# Minibinder substitutions against a response regulatory domain-containing protein

The target was a response regulatory domain-containing protein from Bacteria candidate phyla.

Target sequence: MKHILLVDDEPELLQMLSSHFADRYTIDTATSSAAAVARFIQRRPDVVFLDVNMPGTSGVHVLKLFQEADPRVPVIMVTANSEIRIADECLKSGAFGWVPKPPRLVYMDHMAAMAMDQRRK

Starting binder sequence: DKKALLRMLLAAAKQAVEVYEDNGGKLSSEVFEVYKEMLAVVAKELAKEIKDSDDDELYELAKKIGSGNFDDADEWIDVVKKLIEALEKNQ

Structure prediction before any mutation:
Amino acid sequence: MKHILLVDDEPELLQMLSSHFADRYTIDTATSSAAAVARFIQRRPDVVFLDVNMPGTSGVHVLKLFQEADPRVPVIMVTANSEIRIADECLKSGAFGWVPKPPRLVYMDHMAAMAMDQRRK
Amino acid sequence: DKKALLRMLLAAAKQAVEVYEDNGGKLSSEVFEVYKEMLAVVAKELAKEIKDSDDDELYELAKKIGSGNFDDADEWIDVVKKLIEALEKNQ
Repeated sequence: MKHILLVDDEPELLQMLSSHFADRYTIDTATSSAAAVARFIQRRPDVVFLDVNMPGTSGVHVLKLFQEADPRVPVIMVTANSEIRIADECLKSGAFGWVPKPPRLVYMDHMAAMAMDQRRK
Repeated sequence: DKKALLRMLLAAAKQAVEVYEDNGGKLSSEVFEVYKEMLAVVAKELAKEIKDSDDDELYELAKKIGSGNFDDADEWIDVVKKLIEALEKNQ
């Protein structure tokens, strides 16, 4: 089973997304940047969904750390719609793509599948 | 993997110093706590990987950062800068 890391400071959103993906993927969750880094080191994910806005640090900074550790792991940024400039910065920083909040589950499925296919290439 | 930990810790340490300097030589307590925790996570894992190495300075700095026992952001940043120097010697 492929492994997804979900990073967002909203536990209710993580619970919903985890329940959505759980029949197809193994799931780790993190509600902070430090927990996300710990999970990434402990078990390298096949795909990361990473919230841009977290207390105390930007998701863009965490993206760069994951890229330093393993650039083969695709990272999909999760952003508010009003943050289109941040989404552009994310793509330029090496993110695989981005998903606007509130995330539509069908689009999350599509992005996960695309990211996993790219990893194999 | 030791190389991945070295690169990740160096990148996180440099980010912390950049944020500190860009903010007029200070960190808010929220930013300080987040970076302190992030560096501690990576530094603890690095310390396990280099415990038997000849690089005693890097090991001691990784242990110190890994402990998270810092109350003052200015003191922490001084140690982080020393960590950056030690990490760059390992490139």

All structures and binding changes here were predicted by computer rather than measured.

## Round 1: M38W

The model suggested that M38W left affinity far lower than in the starting design, the first baseline. On the binder's second helix, M38 had nestled against the target's S33, A34 and L65. With tryptophan, no reliable binding arrangement emerged, perhaps because its rigid rings could not fit where flexible methionine had.

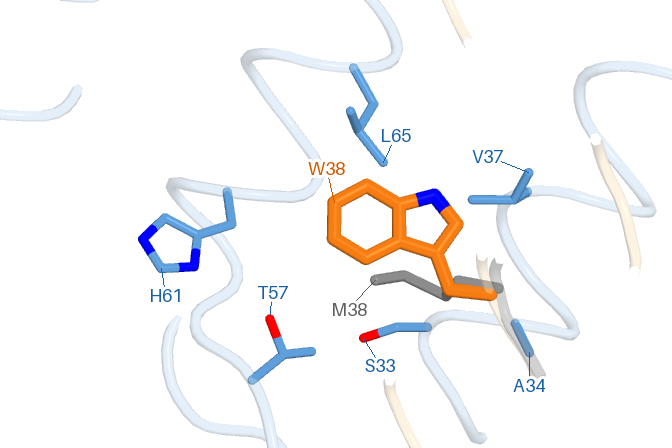
M38W laid onto the earlier pose near target S33, A34, V37, T57, H61 and L65, with the old side chain gray, the new one orange and target residues blue. These views use one predicted model apiece and draw its polar contacts as dashes; the text counts only contacts that most of the models share.

## Round 2: V41P

With V41P, predicted binding was much poorer. Binder V41 had rested against the target's V37 and A38, and the variant could not be placed with confidence. Proline lacks the backbone NH needed for helical hydrogen bonding, so it may have distorted the second helix.

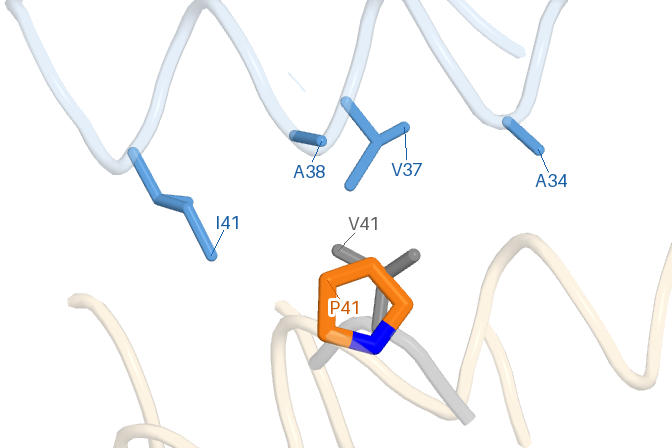
V41P with target A34, V37, A38 and I41.

## Round 3: A12P

A12P seemed to hurt modelled binding badly. Binder A12, in the first helix, had sat against the target's L65, but with proline the complex became uncertain. Alanine suits helices well, and losing it to a helix breaker probably disturbed more than this one contact.

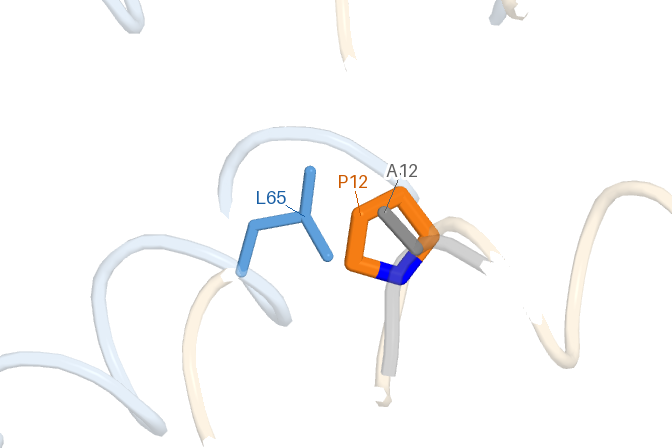
A12P laid onto the earlier pose beside target L65.

## Round 4: R7H

The predicted effect of R7H was favorable, and it became the baseline. On the binder's first helix, R7 had hydrogen-bonded to the backbone of target E68. Histidine lay against E68 instead, while binder M38 gained a contact with target V37. The shorter side chain may have let the helices settle more snugly.

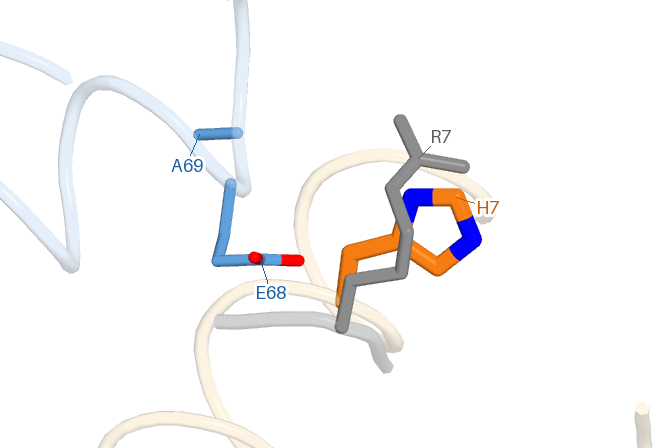
R7H with target E68 and A69.

## Round 5: V41A

In the V41A variant, the binder's computed hold was weaker, so valine stayed. Alanine only grazed the target's A38 and I41, where valine had leaned on V37 and A38, and binder E37 lost its contact with target A34. Since alanine is comfortable in a helix, the likely cost was lost hydrophobic contact.

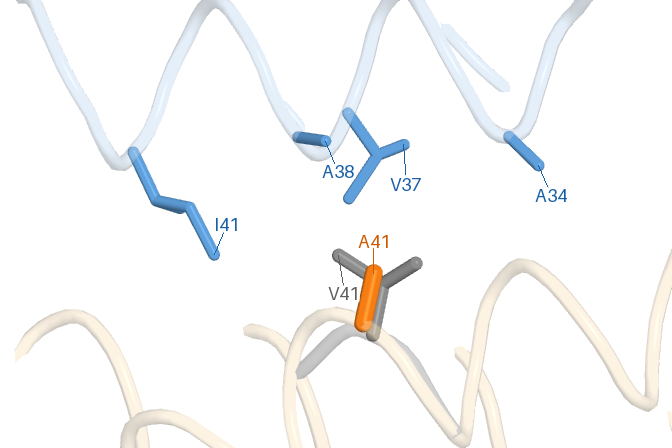
V41A with target A34, V37, A38 and I41.

## Round 6: M8T

With M8T, the target was expected to be held far more weakly. From the binder's first helix, M8 had reached the target's F40, I41 and A69. The threonine variant found no dependable pose, plausibly because a short, polar side chain could not cover that hydrophobic patch.

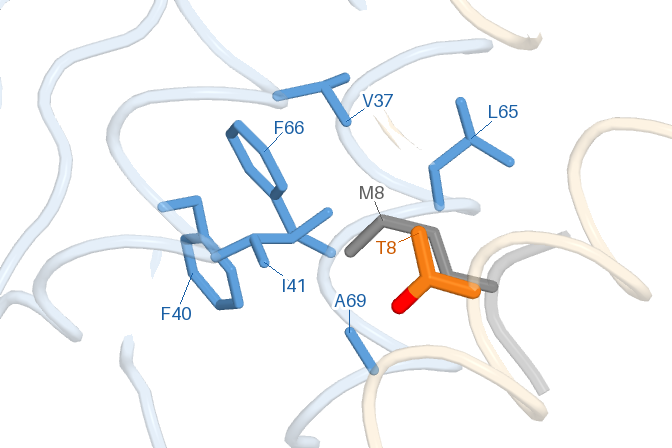
M8T with target V37, F40, I41, L65, F66 and A69.

## Round 7: E30D

The model suggested that E30D lowered affinity, and it was set aside. Binder E30, on the second helix, had lain along P55 and G56 in a target loop, whereas aspartate just brushed G56. Both carry a negative charge, which pointed to glutamate's extra reach as the useful feature.

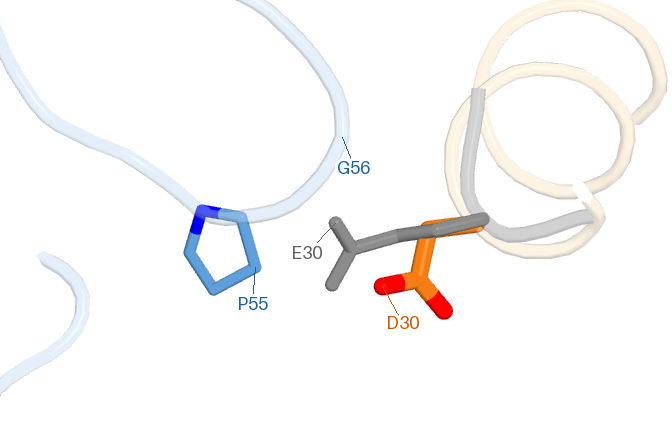
E30D with target P55 and G56.

## Round 8: L5V

With L5V, predicted binding was much better, and the substitution joined R7H in the baseline. Leucine on the binder's first helix had pressed against target I41, which valine hardly reached. However, binder M8 gained contacts with target V37 and F66, and binder V42 also met target V37. Trimming one side chain apparently let others seat more fully.

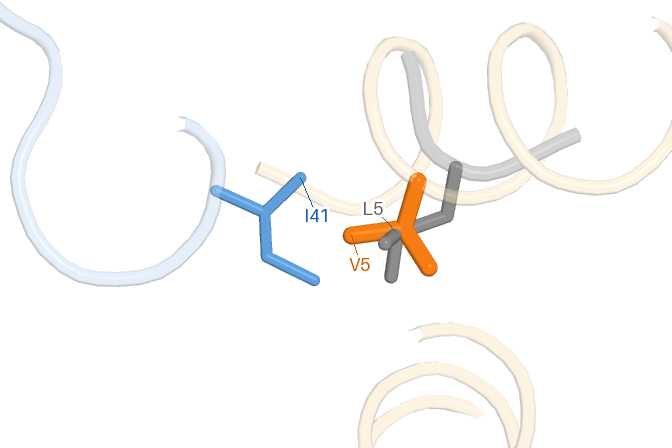
L5V with target I41.

## Round 9: N69D

N69D seemed to help modelled binding and was carried forward too. Neither asparagine nor aspartate at this binder loop position made lasting contact with the target. Elsewhere, binder D1 gained a salt bridge with target R44. That may have contributed, but the contacts did not explain how the substitution brought it about.

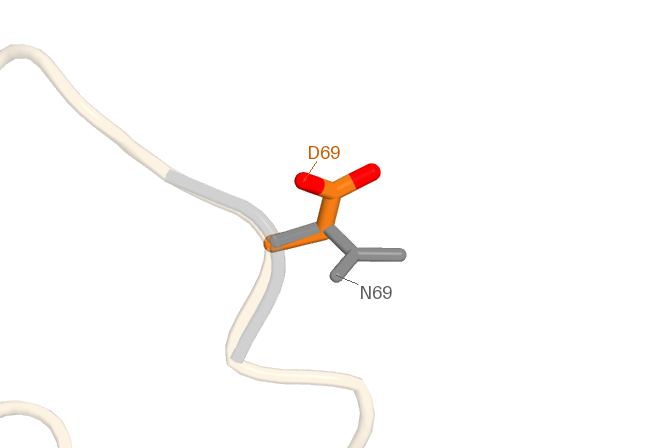
N69D, with no target residue close enough to be drawn.

## Round 10: H7R

The predicted effect of H7R was strongly unfavorable, so histidine remained. By now binder H7 only skimmed the target's E68 and A69. Arginine hydrogen-bonded to the backbone of both, but binder Q15 lost its contact with target L65. As in round 4, arginine's hydrogen bonding seemed to come at the expense of a close fit elsewhere.

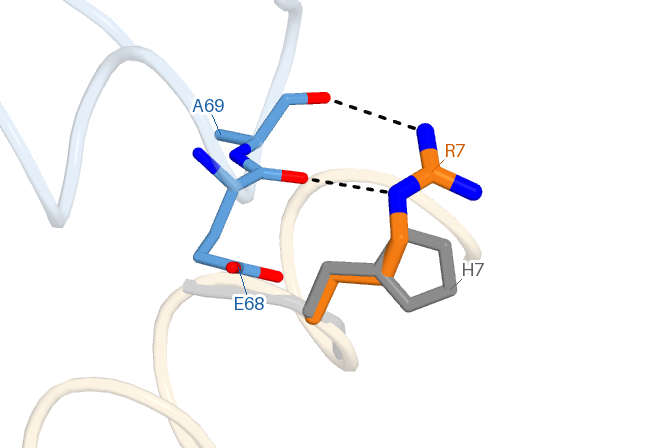
H7R with target E68 and A69.

## Round 11: Q15I

In the Q15I variant, the computed hold was essentially unchanged, and the baseline stood. On the binder's first helix, Q15 had touched target H61 and L65 and hydrogen-bonded to the H61 backbone. Isoleucine gave up that bond and rested against H61 and K64.

Binder Y35 gained a hydrogen bond to target T57, and target V37 picked up binder V41 while losing binder M8 and V42. The salt bridge from binder D1 to target R44 also disappeared. Gains and losses may simply have cancelled.

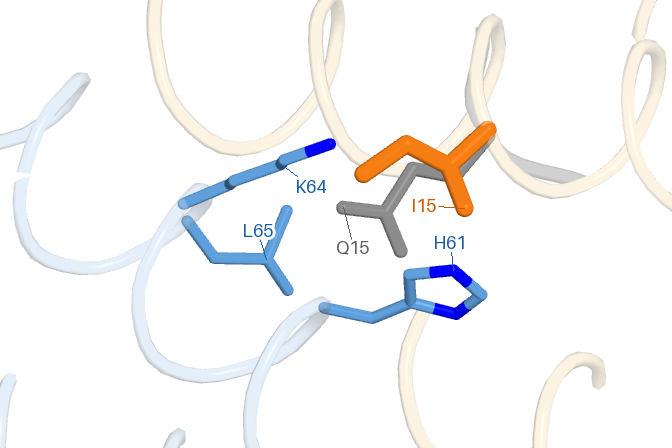
Q15I with target H61, K64 and L65.

## Round 12: E37L

With E37L, the target was expected to be held about equally tightly, so the substitution was not kept. Leucine on the binder's second helix touched target A34 just as glutamate had, suggesting that this contact did not depend on charge.

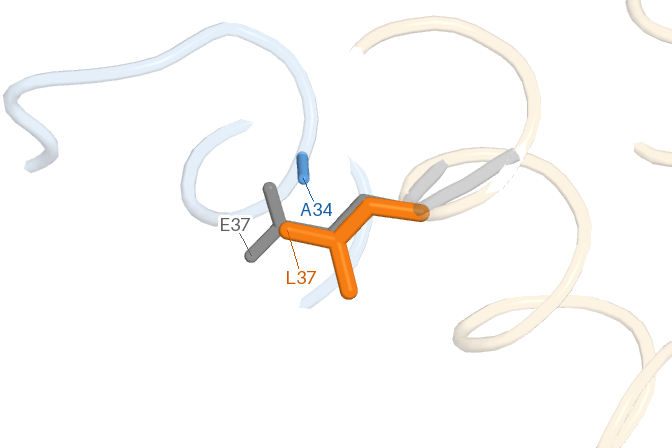
E37L with target A34.

## Round 13: E37D

The model suggested that E37D left affinity roughly where it was, and the baseline again stood. The shorter aspartate kept only a trace of glutamate's contact with target A34. Together with the leucine result, this implied that binder position 37 contributed little.

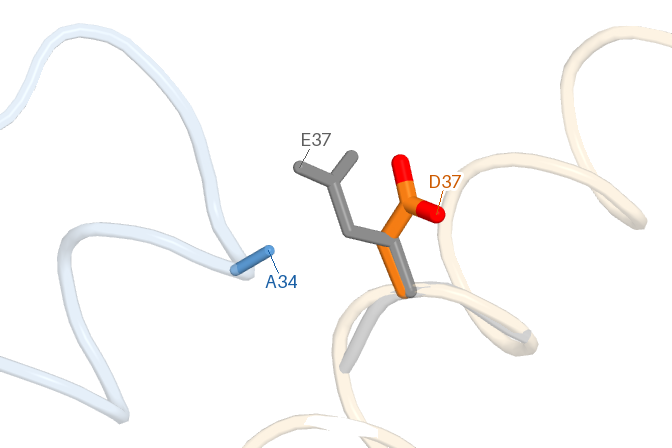
E37D with target A34.

## Round 14: Y35T

With Y35T, predicted binding was far poorer. On the binder's second helix, Y35 had lain against target T57 and hydrogen-bonded to target H61. The variant had no convincing pose. Threonine also carries a hydroxyl, but presumably could not match tyrosine's reach or the broad surface of its ring.

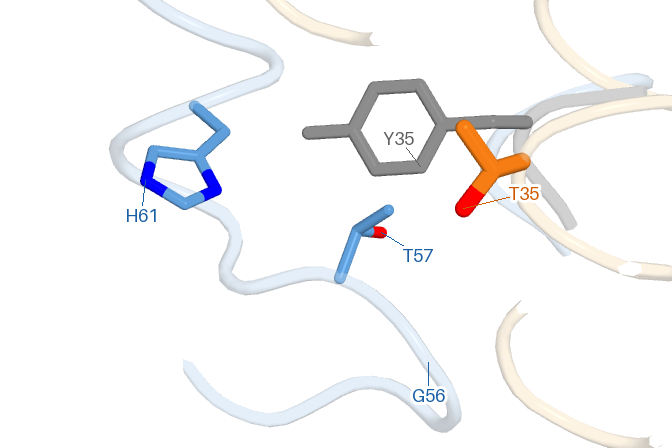
Y35T laid onto the earlier pose near target G56, T57 and H61.

## Round 15: Y35V

Y35V seemed to hurt modelled binding severely, and tyrosine was retained. The binder took up a different pose, with valine touching target Y107 instead of T57 and H61. Neither small side chain, polar or nonpolar, had preserved a confident version of the original pose, suggesting that tyrosine helped anchor it.

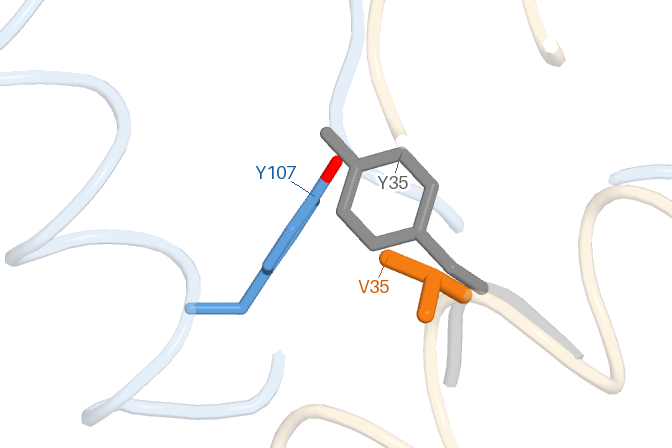
Y35V near target Y107, with the old binder laid onto the new pose.

## Round 16: V31H

The predicted effect of V31H was unfavorable, so it was dropped. Like valine, histidine on the binder's second helix contacted target G56. Neighboring binder E30 gained a hydrogen bond to the G56 backbone but lost its contact with target P55. The larger, more polar ring may have upset the fit along this loop.

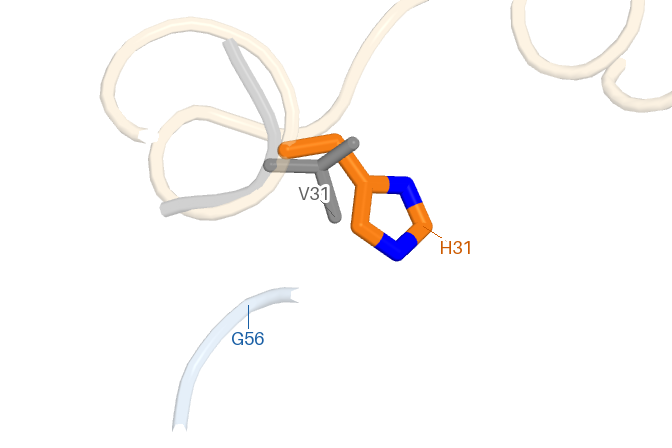
V31H with target G56.

## Round 17: V31A

In the V31A variant, the computed hold was weaker, and valine stayed. Alanine scarcely reached target G56. With both a larger and a smaller replacement faring worse, valine appeared well sized to lie against a glycine, which offers only backbone to touch.

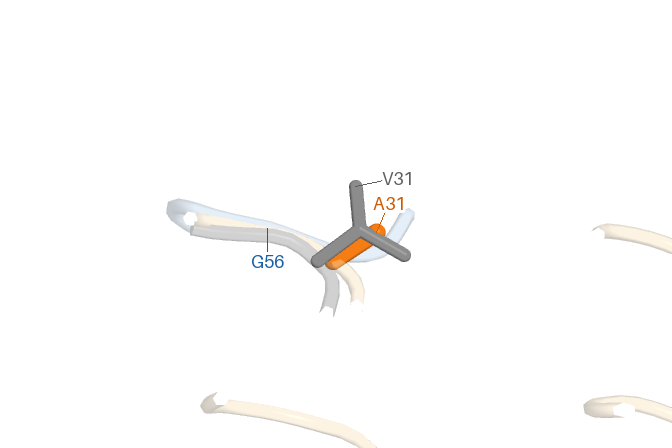
V31A with target G56.

## The final design

The best design overall was the baseline from round 9, carrying L5V+R7H+N69D. It was predicted to bind far better than the starting design, with a confidently modelled interface.

Final binder sequence: DKKAVLHMLLAAAKQAVEVYEDNGGKLSSEVFEVYKEMLAVVAKELAKEIKDSDDDELYELAKKIGSGDFDDADEWIDVVKKLIEALEKNQ

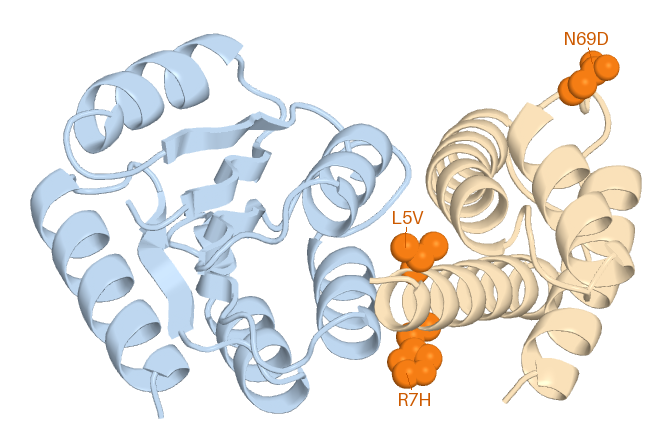
The whole final complex, with the target pale blue, the binder pale orange and the side chains that differ from the start as orange spheres.

## What this target wants

The predictions favored two intact binder helices covering the hydrophobic surface around target V37, F40, I41, L65 and F66. Binder M8 and M38 made the broadest contacts, and long, flexible, nonpolar side chains appeared to suit both positions, though each was tested against only one alternative. Binder A12 and V41 supplied compact contacts beside them.

Toward the target's P55–T57 loop and H61, the model preferred a binder with tyrosine's ring and hydroxyl at 35, a medium-sized hydrophobic valine at 31 and glutamate's length at 30. Binder positions 15 and 37 tolerated the replacements tried.

At the edge of the interface, shorter side chains did better in the predictions, with valine over leucine at binder position 5 and histidine over arginine at 7. Aspartate was favored at binder position 69, for reasons that remained unclear.

The predictions argued against proline in the binder's contact helices, tryptophan at 38, and shrinking the side chains at 8, 30, 31, 35 or 41. They also argued against prizing a hydrogen bond for its own sake, since both H7R and V31H added hydrogen bonding, lost a contact elsewhere and lowered predicted binding.